Interviewer: The target is a MoaD/ThiS family protein from Candidatus Lokiarchaeota, and its sequence, which may be one domain of the full protein, is: MKEMNSITIELRIFANLRDILGFKITKLDITKGSTIRDLLFYIRDNFSAGADFIQNVLDSTGEKMLPYVKILINGRILMGSNLLKTEINEENSVIAIFPPVGGG
The starting binder is a nanobody, numbered sequentially along the chain: QVQLVESGGGLVQPGGSLRLSCAASGFTFIPDVMNWYRQVPGQGLEWVTSISIDGTTRYADSVKGRFTVSRDNPKSTVSLQMNSLKPEDTGVYYCMAVVLGDYATLHWGQGTQVTVSS

Here is the predicted structure of the unmutated complex.
């Protein structure tokens, strides 16, 4: 389903998050300008294991990522205190999410 | 070929009820989640409700207590009972199925119009 203000992104899930969610890769249509937090909540709402996923990525308040969780946009690691507010604006962006385990 | 077809939309007065249906065909595996989304013209899609393969339901705050989602896996259908309808509920309602695998896929229906107006 594609709307006027939407973009298609590719979401890649790594390590034990794959076991939690039951997939490795998907393509999602999201609103252009959606933040990383918006994307994480999209996953929470649209997958049966979304609640388990969010507990492995965000703290209990939903305001901060858990330590050592890594998120990359097009291969570049997001950094800084405002990481969750980073907007996704480019069609065909690749978003990768790594959990805090797995030596990396 | 996978298809999702929504039905049951229409024009209803505020406070009225409608029951939407989504018929699924062509799926090899039972979808992990069946969702309802809605679209107001000129705005993005809004998630309304979901029902997981195990029967767990979730609702957007704007519809809690008024909408009830259900699924019948043997019949490959999902239904949305909408009560106490408001003008703000007006929109095109889409069902969407999530099928898991190494590559998860999302499948959308064509939509059914719901109009709540005096």
């Amino acid at each position: 389903m594609k709307e006027m203000n939407s973009i298609t992104i590719e979401l890649r899930i790594f390590a034990n998050l794959r076991d939690i969610l039951g997939f490795k890769i998907t393509k999602l249509d999201i609103t252009k300008g959606s933040t990383i937090r918006d994307l994480l909540f999209y996953i929470r709402d649209n997958f049966s294991a979304g609640a388990d996923f969010i507990q492995n990525v965000l703290d209990s308040t939903g305001e901060k990522m858990l330590p050592y969780v890594k998120i990359l946009i097009n291969g570049r690691i997001l950094m800084g205190s405002n990481l969750l507010k980073t907007e996704i604006n480019e069609e065909n962006s690749v978003i990768a999410i790594f959990p805090p385990v797995g030596g990396g | 070929q996978v298809q999702l077809v929504e039905s049951g939309g229409g024009l209803v007065q505020p406070g009225g009820s409608l029951r939407l249906s989504c018929a699924a065909s062509g799926f090899t595996f039972i979808p992990d989640v069946m969702n309802w989304y809605r679209q107001v013209p000129g705005q993005g899609l809004e998630w309304v409700t979901s029902i997981s393969i195990d029967g767990t339901t979730r609702y957007a705050d704007s519809v809690k207590g008024r909408f009830t989602v259900s699924r019948d896996n043997p019949k490959s259908t999902v239904s949305l009972q909408m009560n106490s309808l408001k003008p703000e509920d007006t929109g095109v309602y889409y069902c969407m199925a999530v099928v898991l695998g190494d590559y998860a896929t999302l499948h959308w229906g064509q939509g059914t119009q719901v109009t709540v107006s005096s």
Everything said here about structure or binding is computed; none of it is measured.

Interviewer: The first step is p.Asp102Leu, in CDR3. Is this variant worth pursuing for binding?

Designer: No, it is predicted to bind worse than the parent, meaning the best design so far. In the parent, Asp102 forms a salt bridge with the target's Lys24 and packs against it, while its backbone hydrogen-bonds with the backbones of target Lys24 and Ile25. For Leu102, the predictions offer no placement they can stand behind. A likely reason is charge: leucine has none to offer a lysine. Asp102 stays.

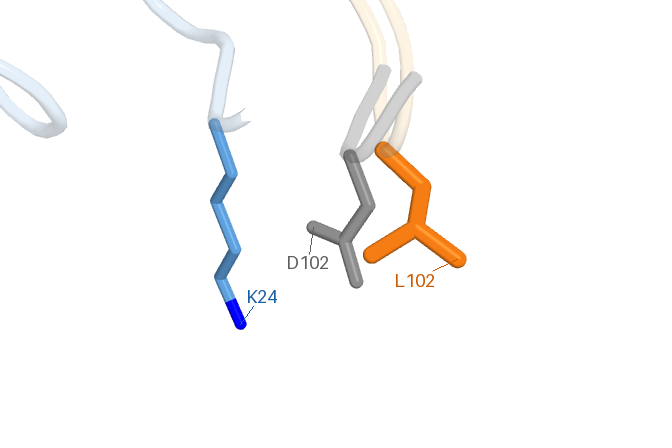
Close-up of p.Asp102Leu, with the old side chain in gray, the new one in orange and the target's Lys24 in blue. In every panel, a dashed line is a polar contact in that particular model; the text follows the consensus of the predictions, so the two can differ.

Interviewer: Next comes p.Asp32Glu, in CDR1. Rank it against the parent: which is predicted to bind the target more strongly?

Designer: The parent, by a wide margin in the predictions. Asp32 sits against the target's Ser48, hydrogen-bonding to both that residue's side chain and its backbone. Glu32 keeps the negative charge, yet its modelled position is too uncertain to read contacts from. Since the charge is unchanged, the extra length of glutamate is the probable culprit. The parent is still the starting design.

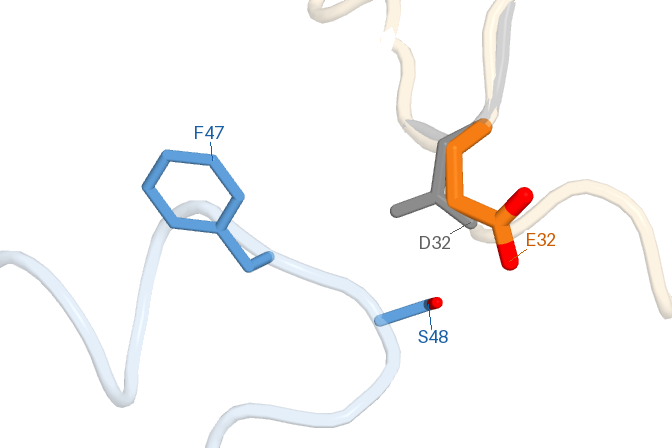
Close-up of p.Asp32Glu, with the target's Phe47 and Ser48 drawn.

Interviewer: The following step pairs p.Asp32Glu with p.Arg58Leu, which lies in CDR2. Does the pair sacrifice predicted binding strength?

Designer: Yes, a great deal of it is predicted to go. Asp32 has the Ser48 contacts already described. Arg58 packs on the target's Asp45 and hydrogen-bonds to its backbone. Neither new side chain gets a dependable position in the model. Leucine can't make a side-chain hydrogen bond, which may add to the harm, but p.Asp32Glu is predicted to be very damaging by itself, so this step can't say how much Arg58 matters. Neither edit is kept.

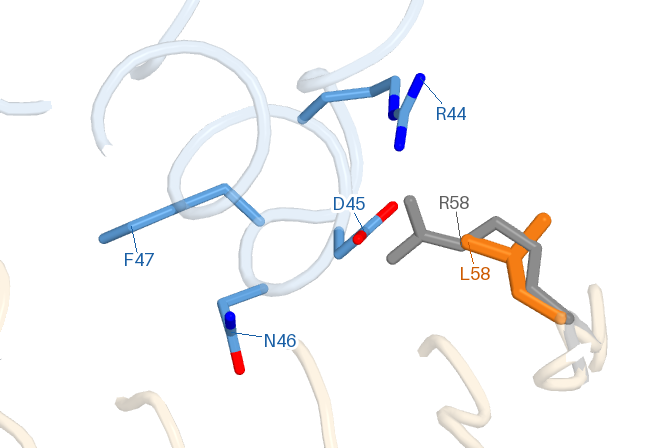
Close-up of p.Arg58Leu, from the step that also carries p.Asp32Glu, with the target's Arg44, Asp45, Asn46 and Phe47 drawn.

Interviewer: Now p.Asp32Asn in CDR1 together with p.Ser52Tyr in CDR2. Describe the change in predicted affinity.

Designer: Predicted affinity falls, though not as drastically as in the two steps before. Both parent residues touch the target's Ser48: Asp32 through hydrogen bonds and packing, Ser52 through packing alone. The model can't settle where Asn32 or Tyr52 goes. Asparagine is close to aspartate in size but lacks its charge, and tyrosine is far bulkier than serine. Either difference could be behind the drop, and the pair doesn't separate them. The parent remains as it was.

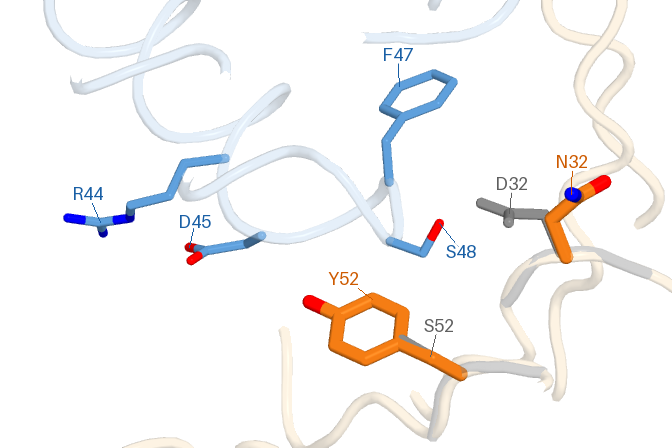
Close-up of p.Asp32Asn and p.Ser52Tyr, with the target's Arg44, Asp45, Phe47 and Ser48 drawn.

Interviewer: Then two CDR3 edits together, p.Val98Ser and p.Tyr103Ala. Do they compromise predicted binding relative to the parent?

Designer: Yes, the pair is predicted to bind worse. Val98 packs on the target's Phe47, and Tyr103 packs on its Ile25, so both parent side chains lie against greasy target residues. Ser98 and Ala103 have no trustworthy modelled contacts. Both edits shrink the nonpolar surface available for packing, which plausibly explains the loss, but the share due to each is unknown. Val98 and Tyr103 both stay.

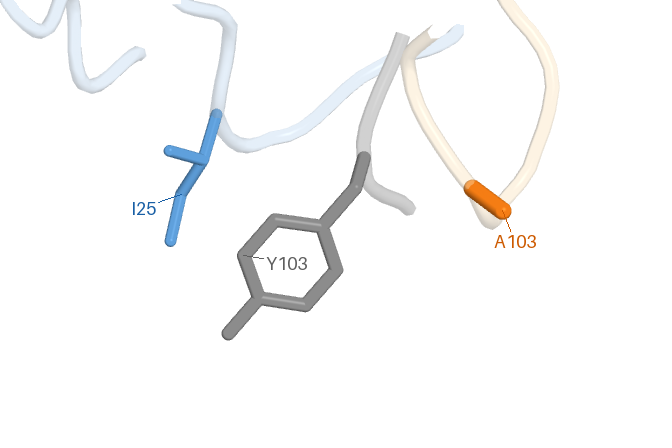
Close-up of p.Tyr103Ala, from the step that also carries p.Val98Ser, with the target's Ile25 drawn.

Interviewer: Back to position 102, this time with p.Asp102Glu. Is it worth pursuing for binding?

Designer: Not for binding; its predicted strength is about the same as the parent's. Glu102 keeps everything Asp102 has: the salt bridge and packing with the target's Lys24, and the backbone hydrogen bonds with Lys24 and Ile25. Elsewhere, the binder's Leu45 no longer packs on target Glu3. The shared negative charge probably accounts for the tie, as either acid can pair with a lysine. With no predicted gain, the parent keeps Asp102.

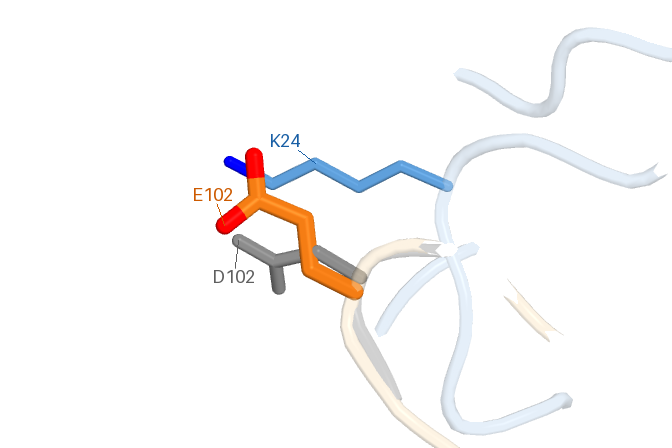
Close-up of p.Asp102Glu, with the target's Lys24 drawn.

Interviewer: The next edit is p.Asp54Lys, in CDR2. Rank it against the parent: which is predicted to bind more strongly?

Designer: The variant is predicted to be stronger. Its contacts don't explain why. Neither Asp54 nor Lys54 has a steady contact with the target. The changes nearby are hardly encouraging either: Leu45 loses its packing on the target's Glu3, and Arg58 comes close to target Arg44, which carries the same charge. The edit swaps a negative charge for a positive one, but nothing in the model ties that to a particular target residue. It is carried forward, so the parent now has Lys54.

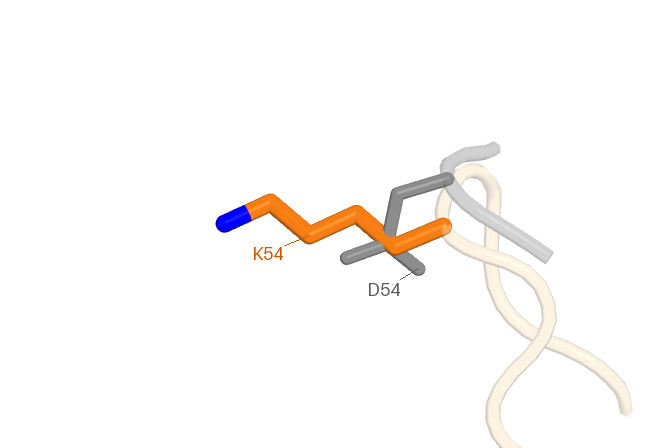
Close-up of p.Asp54Lys, where no target residue is close enough to be drawn.

Interviewer: On that new parent, the step is p.Asn35His, in CDR1. Does it sacrifice predicted binding strength?

Designer: No, predicted strength improves. Asn35 hydrogen-bonds to the target's Asn46. His35 hydrogen-bonds to that residue's backbone instead, and also packs on it. Histidine is larger than asparagine and still polar, which may be why it can do both. Other contacts shift as well: Leu45 packs on target Glu3 again, Arg58 hydrogen-bonds to the backbone of target Asp45 and is no longer crowded by Arg44, and Leu100 now reaches Gly22. His35 joins Lys54 in the parent.

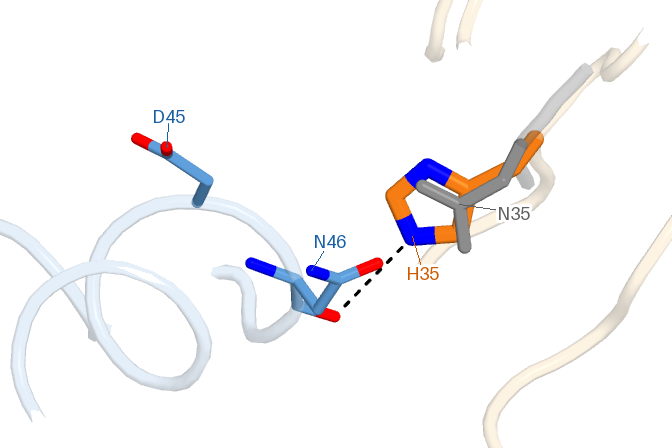
Close-up of p.Asn35His, with the target's Asp45 and Asn46 drawn.

Interviewer: Two CDR3 edits come next, p.Val98Phe and p.Leu100His. Describe the change in predicted affinity.

Designer: Predicted affinity falls. Phe98 touches more of the target than Val98, packing on Tyr42 and Asn46 as well as Phe47. His100 keeps Leu100's packing on Phe47 but gives up Gly22. The whole binder also shifts in the model. That brings some new contacts, including a backbone hydrogen bond from Gly101 to target Thr26, but His35 loses its hold on Asn46 and Tyr37 loses its hydrogen bond there. Perhaps the added aromatic contact doesn't repay those losses. The edits can't be judged separately, and the parent is unchanged.

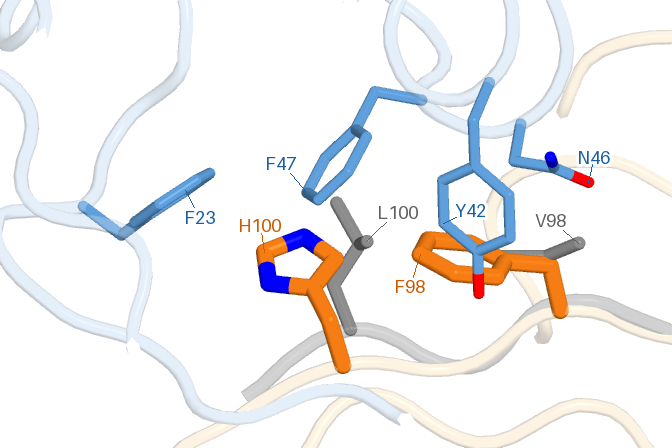
Close-up of p.Val98Phe and p.Leu100His, with the target's Phe23, Tyr42, Asn46 and Phe47 drawn.

Interviewer: Now p.Asp102Glu returns, paired with p.Ala104Phe, also in CDR3. Does the pair compromise predicted binding?

Designer: Yes, severely, according to the predictions. Ala104 packs on the target's Phe23, pairs backbone to backbone with Ile25, and makes a backbone hydrogen bond to Thr26. In this variant neither Glu102 nor Phe104 has a position worth interpreting. Phenylalanine is much larger than alanine, so crowding is a fair suspicion, particularly as p.Asp102Glu alone was predicted to be neutral in an earlier parent. Still, the pair doesn't prove which edit is at fault. Asp102 and Ala104 remain.

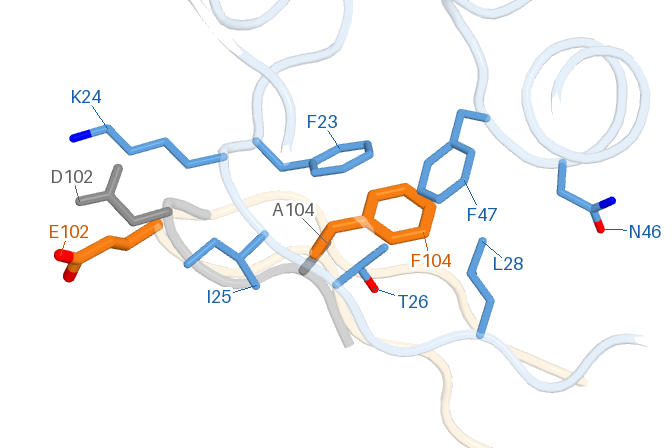
Close-up of p.Asp102Glu and p.Ala104Phe, with the target's Phe23, Lys24, Ile25, Thr26, Leu28, Asn46 and Phe47 drawn.

Interviewer: Another pair in CDR3: p.Met96Ser and p.Ala104Met. Is this variant worth pursuing for binding?

Designer: No, it is predicted to bind worse. Met96 only grazes the target's Asn46, and Ser96 has no lasting contact at all. Met104 does find partners, packing on Leu28, Tyr42 and Phe47, but its backbone pairing moves from Ile25 to Lys27 and the binder shifts with it. As a result, His35 lets go of Asn46, and so does Tyr37. The larger side chain at 104 may be what displaces the loop, though p.Met96Ser came along too. The parent stands.

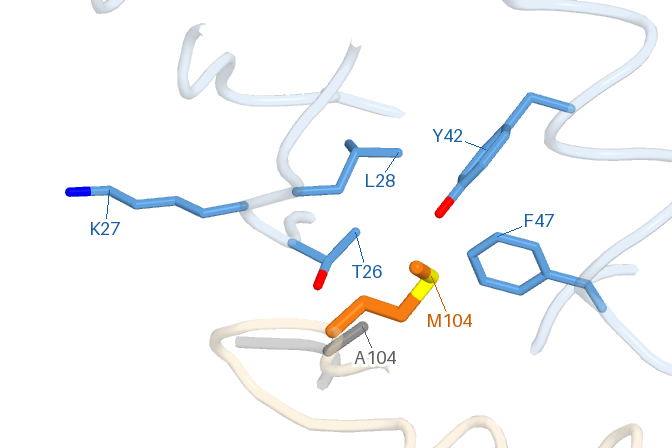
Close-up of p.Ala104Met, from the step that also carries p.Met96Ser, with the target's Thr26, Lys27, Leu28, Tyr42 and Phe47 drawn.

Interviewer: CDR1 again, with p.Asp32Leu. Rank it against the parent: which is predicted to bind more strongly?

Designer: The parent, and the predicted gap is large. Asp32 still has its hydrogen bonds to the side chain and backbone of the target's Ser48. Leu32 can't be placed reliably, and its side chain has no polar group with which to replace them. That loss of polarity is the likeliest reason. Asp32 stays in the parent.

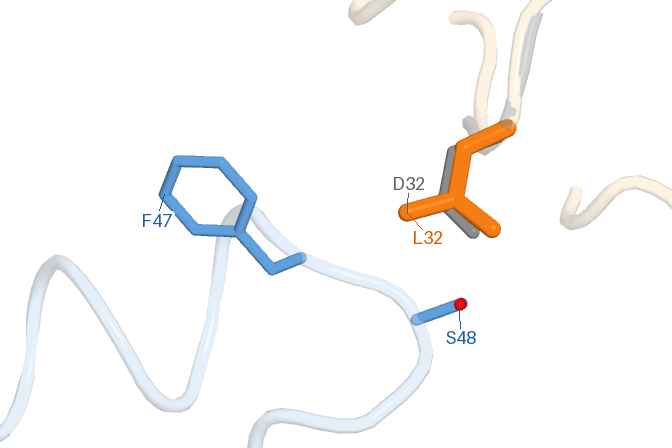
Close-up of p.Asp32Leu, with the target's Phe47 and Ser48 drawn.

Interviewer: Next, p.Arg58Tyr in CDR2 with p.Thr105Lys in CDR3. Does the pair sacrifice predicted binding strength?

Designer: Yes, and the predicted loss is large. In the current parent, Arg58 forms a salt bridge with the target's Asp45, packs on it and hydrogen-bonds to its backbone. Thr105 has only marginal contact with Thr26. Neither replacement is modelled clearly enough to say what it touches. Tyrosine can't supply arginine's positive charge, which probably hurts opposite an aspartate, but the added lysine may contribute as well. Both edits are dropped.

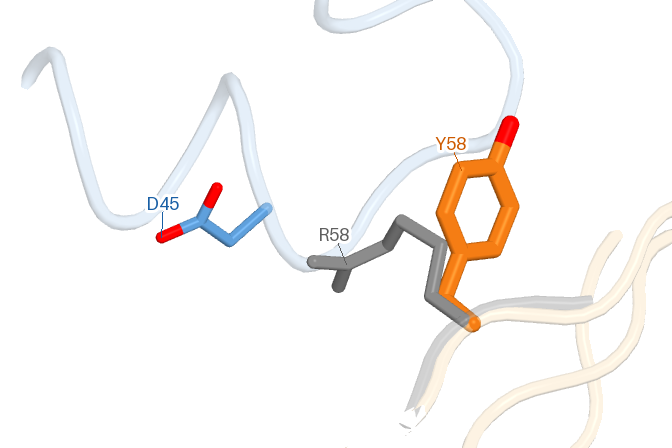
Close-up of p.Arg58Tyr, from the step that also carries p.Thr105Lys, with the target's Asp45 drawn.

Interviewer: A single CDR3 edit now, p.Leu100Tyr. Describe the change in predicted affinity.

Designer: Predicted affinity falls sharply. Leu100 packs on the target's Gly22 and Phe47. No firm contacts can be read for Tyr100. Tyrosine is bulkier than leucine and carries a polar hydroxyl, and either trait could be a poor match for this spot. Leu100 remains.

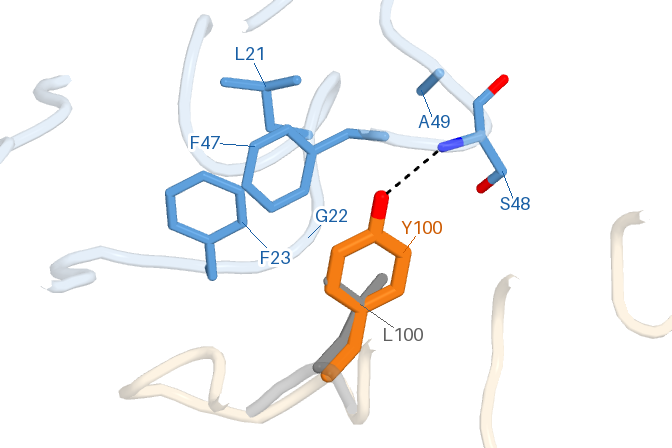
Close-up of p.Leu100Tyr, with the target's Leu21, Gly22, Phe23, Phe47, Ser48 and Ala49 drawn.

Interviewer: Then p.Ser52Thr in CDR2 with p.Leu106Phe in CDR3. Do they compromise predicted binding relative to the parent?

Designer: No, the pair is predicted to be an improvement. Ser52 has only slight contact with the target's Ser48, whereas Thr52 packs on it. Leu106 packs on Leu28, and Phe106 covers both Leu28 and Phe47. There is a price, as His35 and Tyr37 lose their hydrogen bonds to Asn46. The extra nonpolar surface on both new side chains may outweigh that, but the credit can't be divided between them. Both are carried forward, alongside Lys54 and His35.

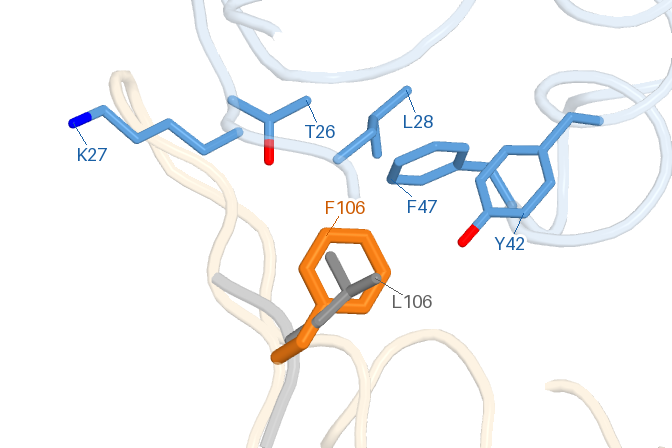
Close-up of p.Leu106Phe, from the step that also carries p.Ser52Thr, with the target's Thr26, Lys27, Leu28, Tyr42 and Phe47 drawn.

Interviewer: Position 102 once more, with p.Asp102Ser. Is it worth pursuing for binding?

Designer: No, it is predicted to bind worse. This variant is informative because the backbone hydrogen bonds with the target's Lys24 and Ile25 survive, while the salt bridge and the packing on Lys24 disappear. That suggests the acidic side chain matters in its own right, which fits the predicted loss with leucine and the tie with glutamate. Asp102 stays.

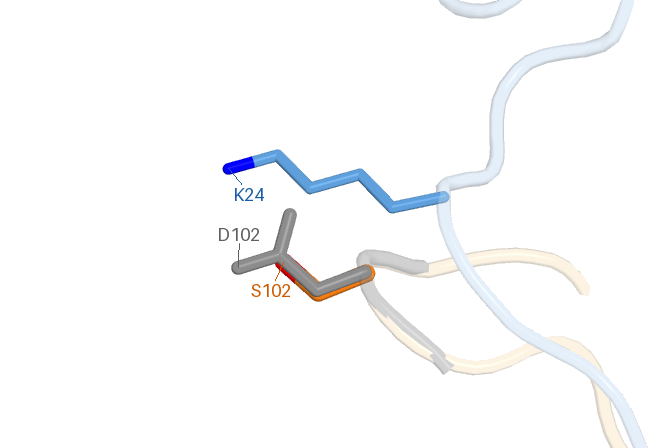
Close-up of p.Asp102Ser, with the target's Lys24 drawn.

Interviewer: And p.Ala104Ile, alone this time. Rank it against the parent: which is predicted to bind more strongly?

Designer: The parent, again by a large predicted margin. Ala104 has its packing on the target's Phe23 and its backbone hydrogen bonds to Ile25 and Thr26. The model gives Ile104 no clear contacts. With no second edit to share the blame, this points to size: isoleucine is nonpolar like alanine, only bulkier. Ala104 is retained.

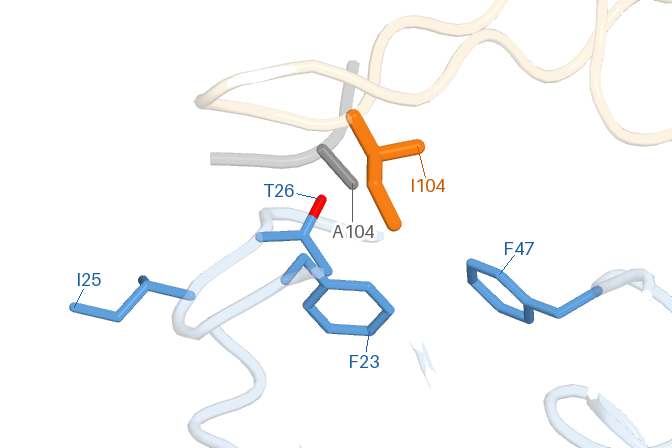
Close-up of p.Ala104Ile, with the target's Phe23, Ile25, Thr26 and Phe47 drawn.

Interviewer: Next, p.His35Tyr in CDR1 with p.Gly101Phe in CDR3. Does the pair sacrifice predicted binding strength?

Designer: Yes, much of it is predicted to be lost. His35 packs on the target's Asn46, and Gly101 lies at the edge of contact with Gly22, Phe23 and Lys24. Neither Tyr35 nor Phe101 is placed with any certainty. Both edits add bulk, and glycine to phenylalanine is an especially big jump, so crowding is plausible. Which edit does the harm is open. The parent keeps His35 and Gly101.

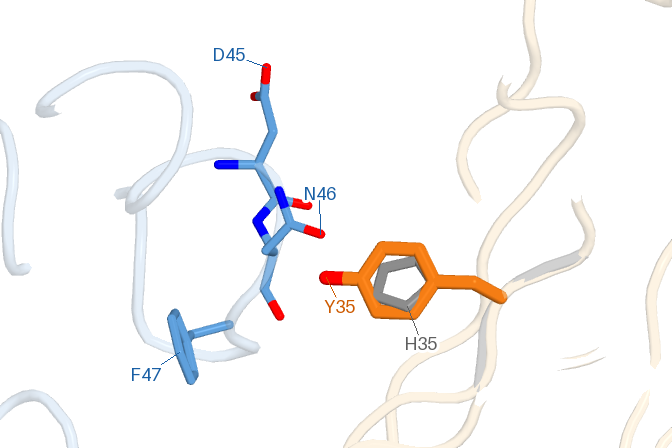
Close-up of p.His35Tyr, from the step that also carries p.Gly101Phe, with the target's Asp45, Asn46 and Phe47 drawn.

Interviewer: Now p.Val33Ala, in CDR1. Describe the change in predicted affinity.

Designer: Predicted affinity rises. Val33 packs on the target's Phe47 and Ser48. Ala33 keeps the packing on Phe47 and meets Ser48 through a backbone hydrogen bond instead. Around it, His35 regains its hydrogen bond to the backbone of Asn46, and Ile53 both packs on Ser48 and bonds to it through its own backbone. The smaller side chain possibly lets the binder sit closer here. This edit is carried forward.

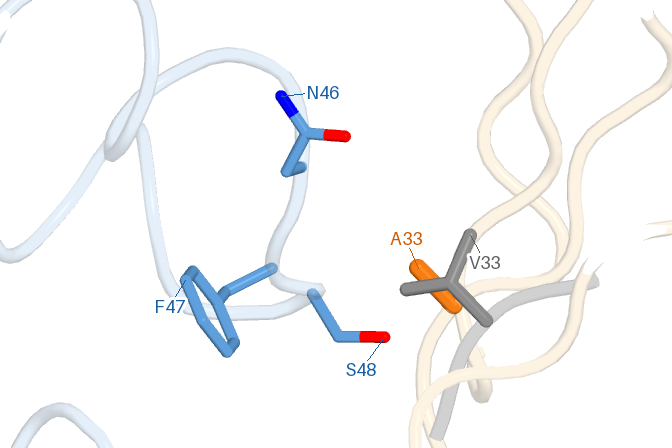
Close-up of p.Val33Ala, with the target's Asn46, Phe47 and Ser48 drawn.

Interviewer: Which design is the overall best, then?

Designer: This last one. It combines p.Asp54Lys, p.Asn35His, p.Ser52Thr, p.Leu106Phe and p.Val33Ala, and it is predicted to bind far better than the starting design.
Its sequence is: QVQLVESGGGLVQPGGSLRLSCAASGFTFIPDAMHWYRQVPGQGLEWVTSITIKGTTRYADSVKGRFTVSRDNPKSTVSLQMNSLKPEDTGVYYCMAVVLGDYATFHWGQGTQVTVSS

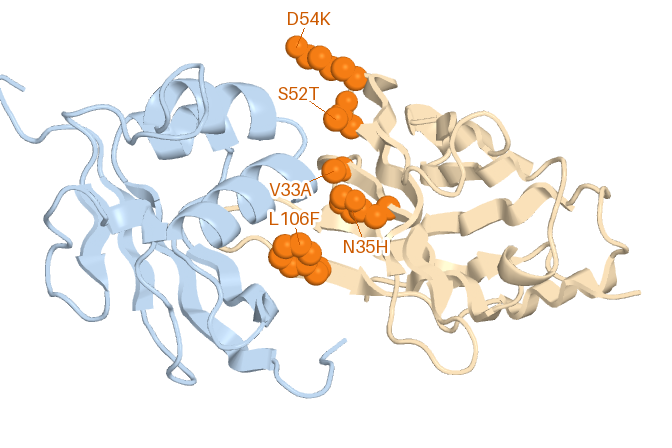
The whole final complex, with the target in pale blue, the binder in pale orange and the side chains that differ from the start as orange spheres.

Interviewer: What does this target want from a binder?

Designer: The predictions favor matched charges at two places. Position 102 needs an acid facing the target's Lys24: aspartate and glutamate tie, while leucine and serine lose. Position 58 seems to need arginine facing Asp45, though both replacements there came with other edits.

At Ser48, the predictions favor aspartate at 32. Glutamate and leucine are each very costly alone, and asparagine was seen only beside Tyr52. Histidine at 35 suits Asn46, and alanine at 33 suits the ground beside Phe47 and Ser48.

CDR3 needs nonpolar side chains of the right size. Leucine at 100 is favored over tyrosine, and alanine at 104 over isoleucine; the phenylalanine and methionine trials at 104 point the same way, but with partners. Valine at 98 and tyrosine at 103 look worth keeping, on evidence from paired edits only. Phenylalanine at 106 and threonine at 52 are favored as a pair. Lysine at 54 is favored too, for reasons the contacts don't show.

What to avoid, then, is losing the charges opposite Lys24 and Asp45, lengthening the acid at 32, or adding bulk at 104. A bigger side chain can gain contacts of its own and still be predicted to weaken binding if the rest of the binder has to shift.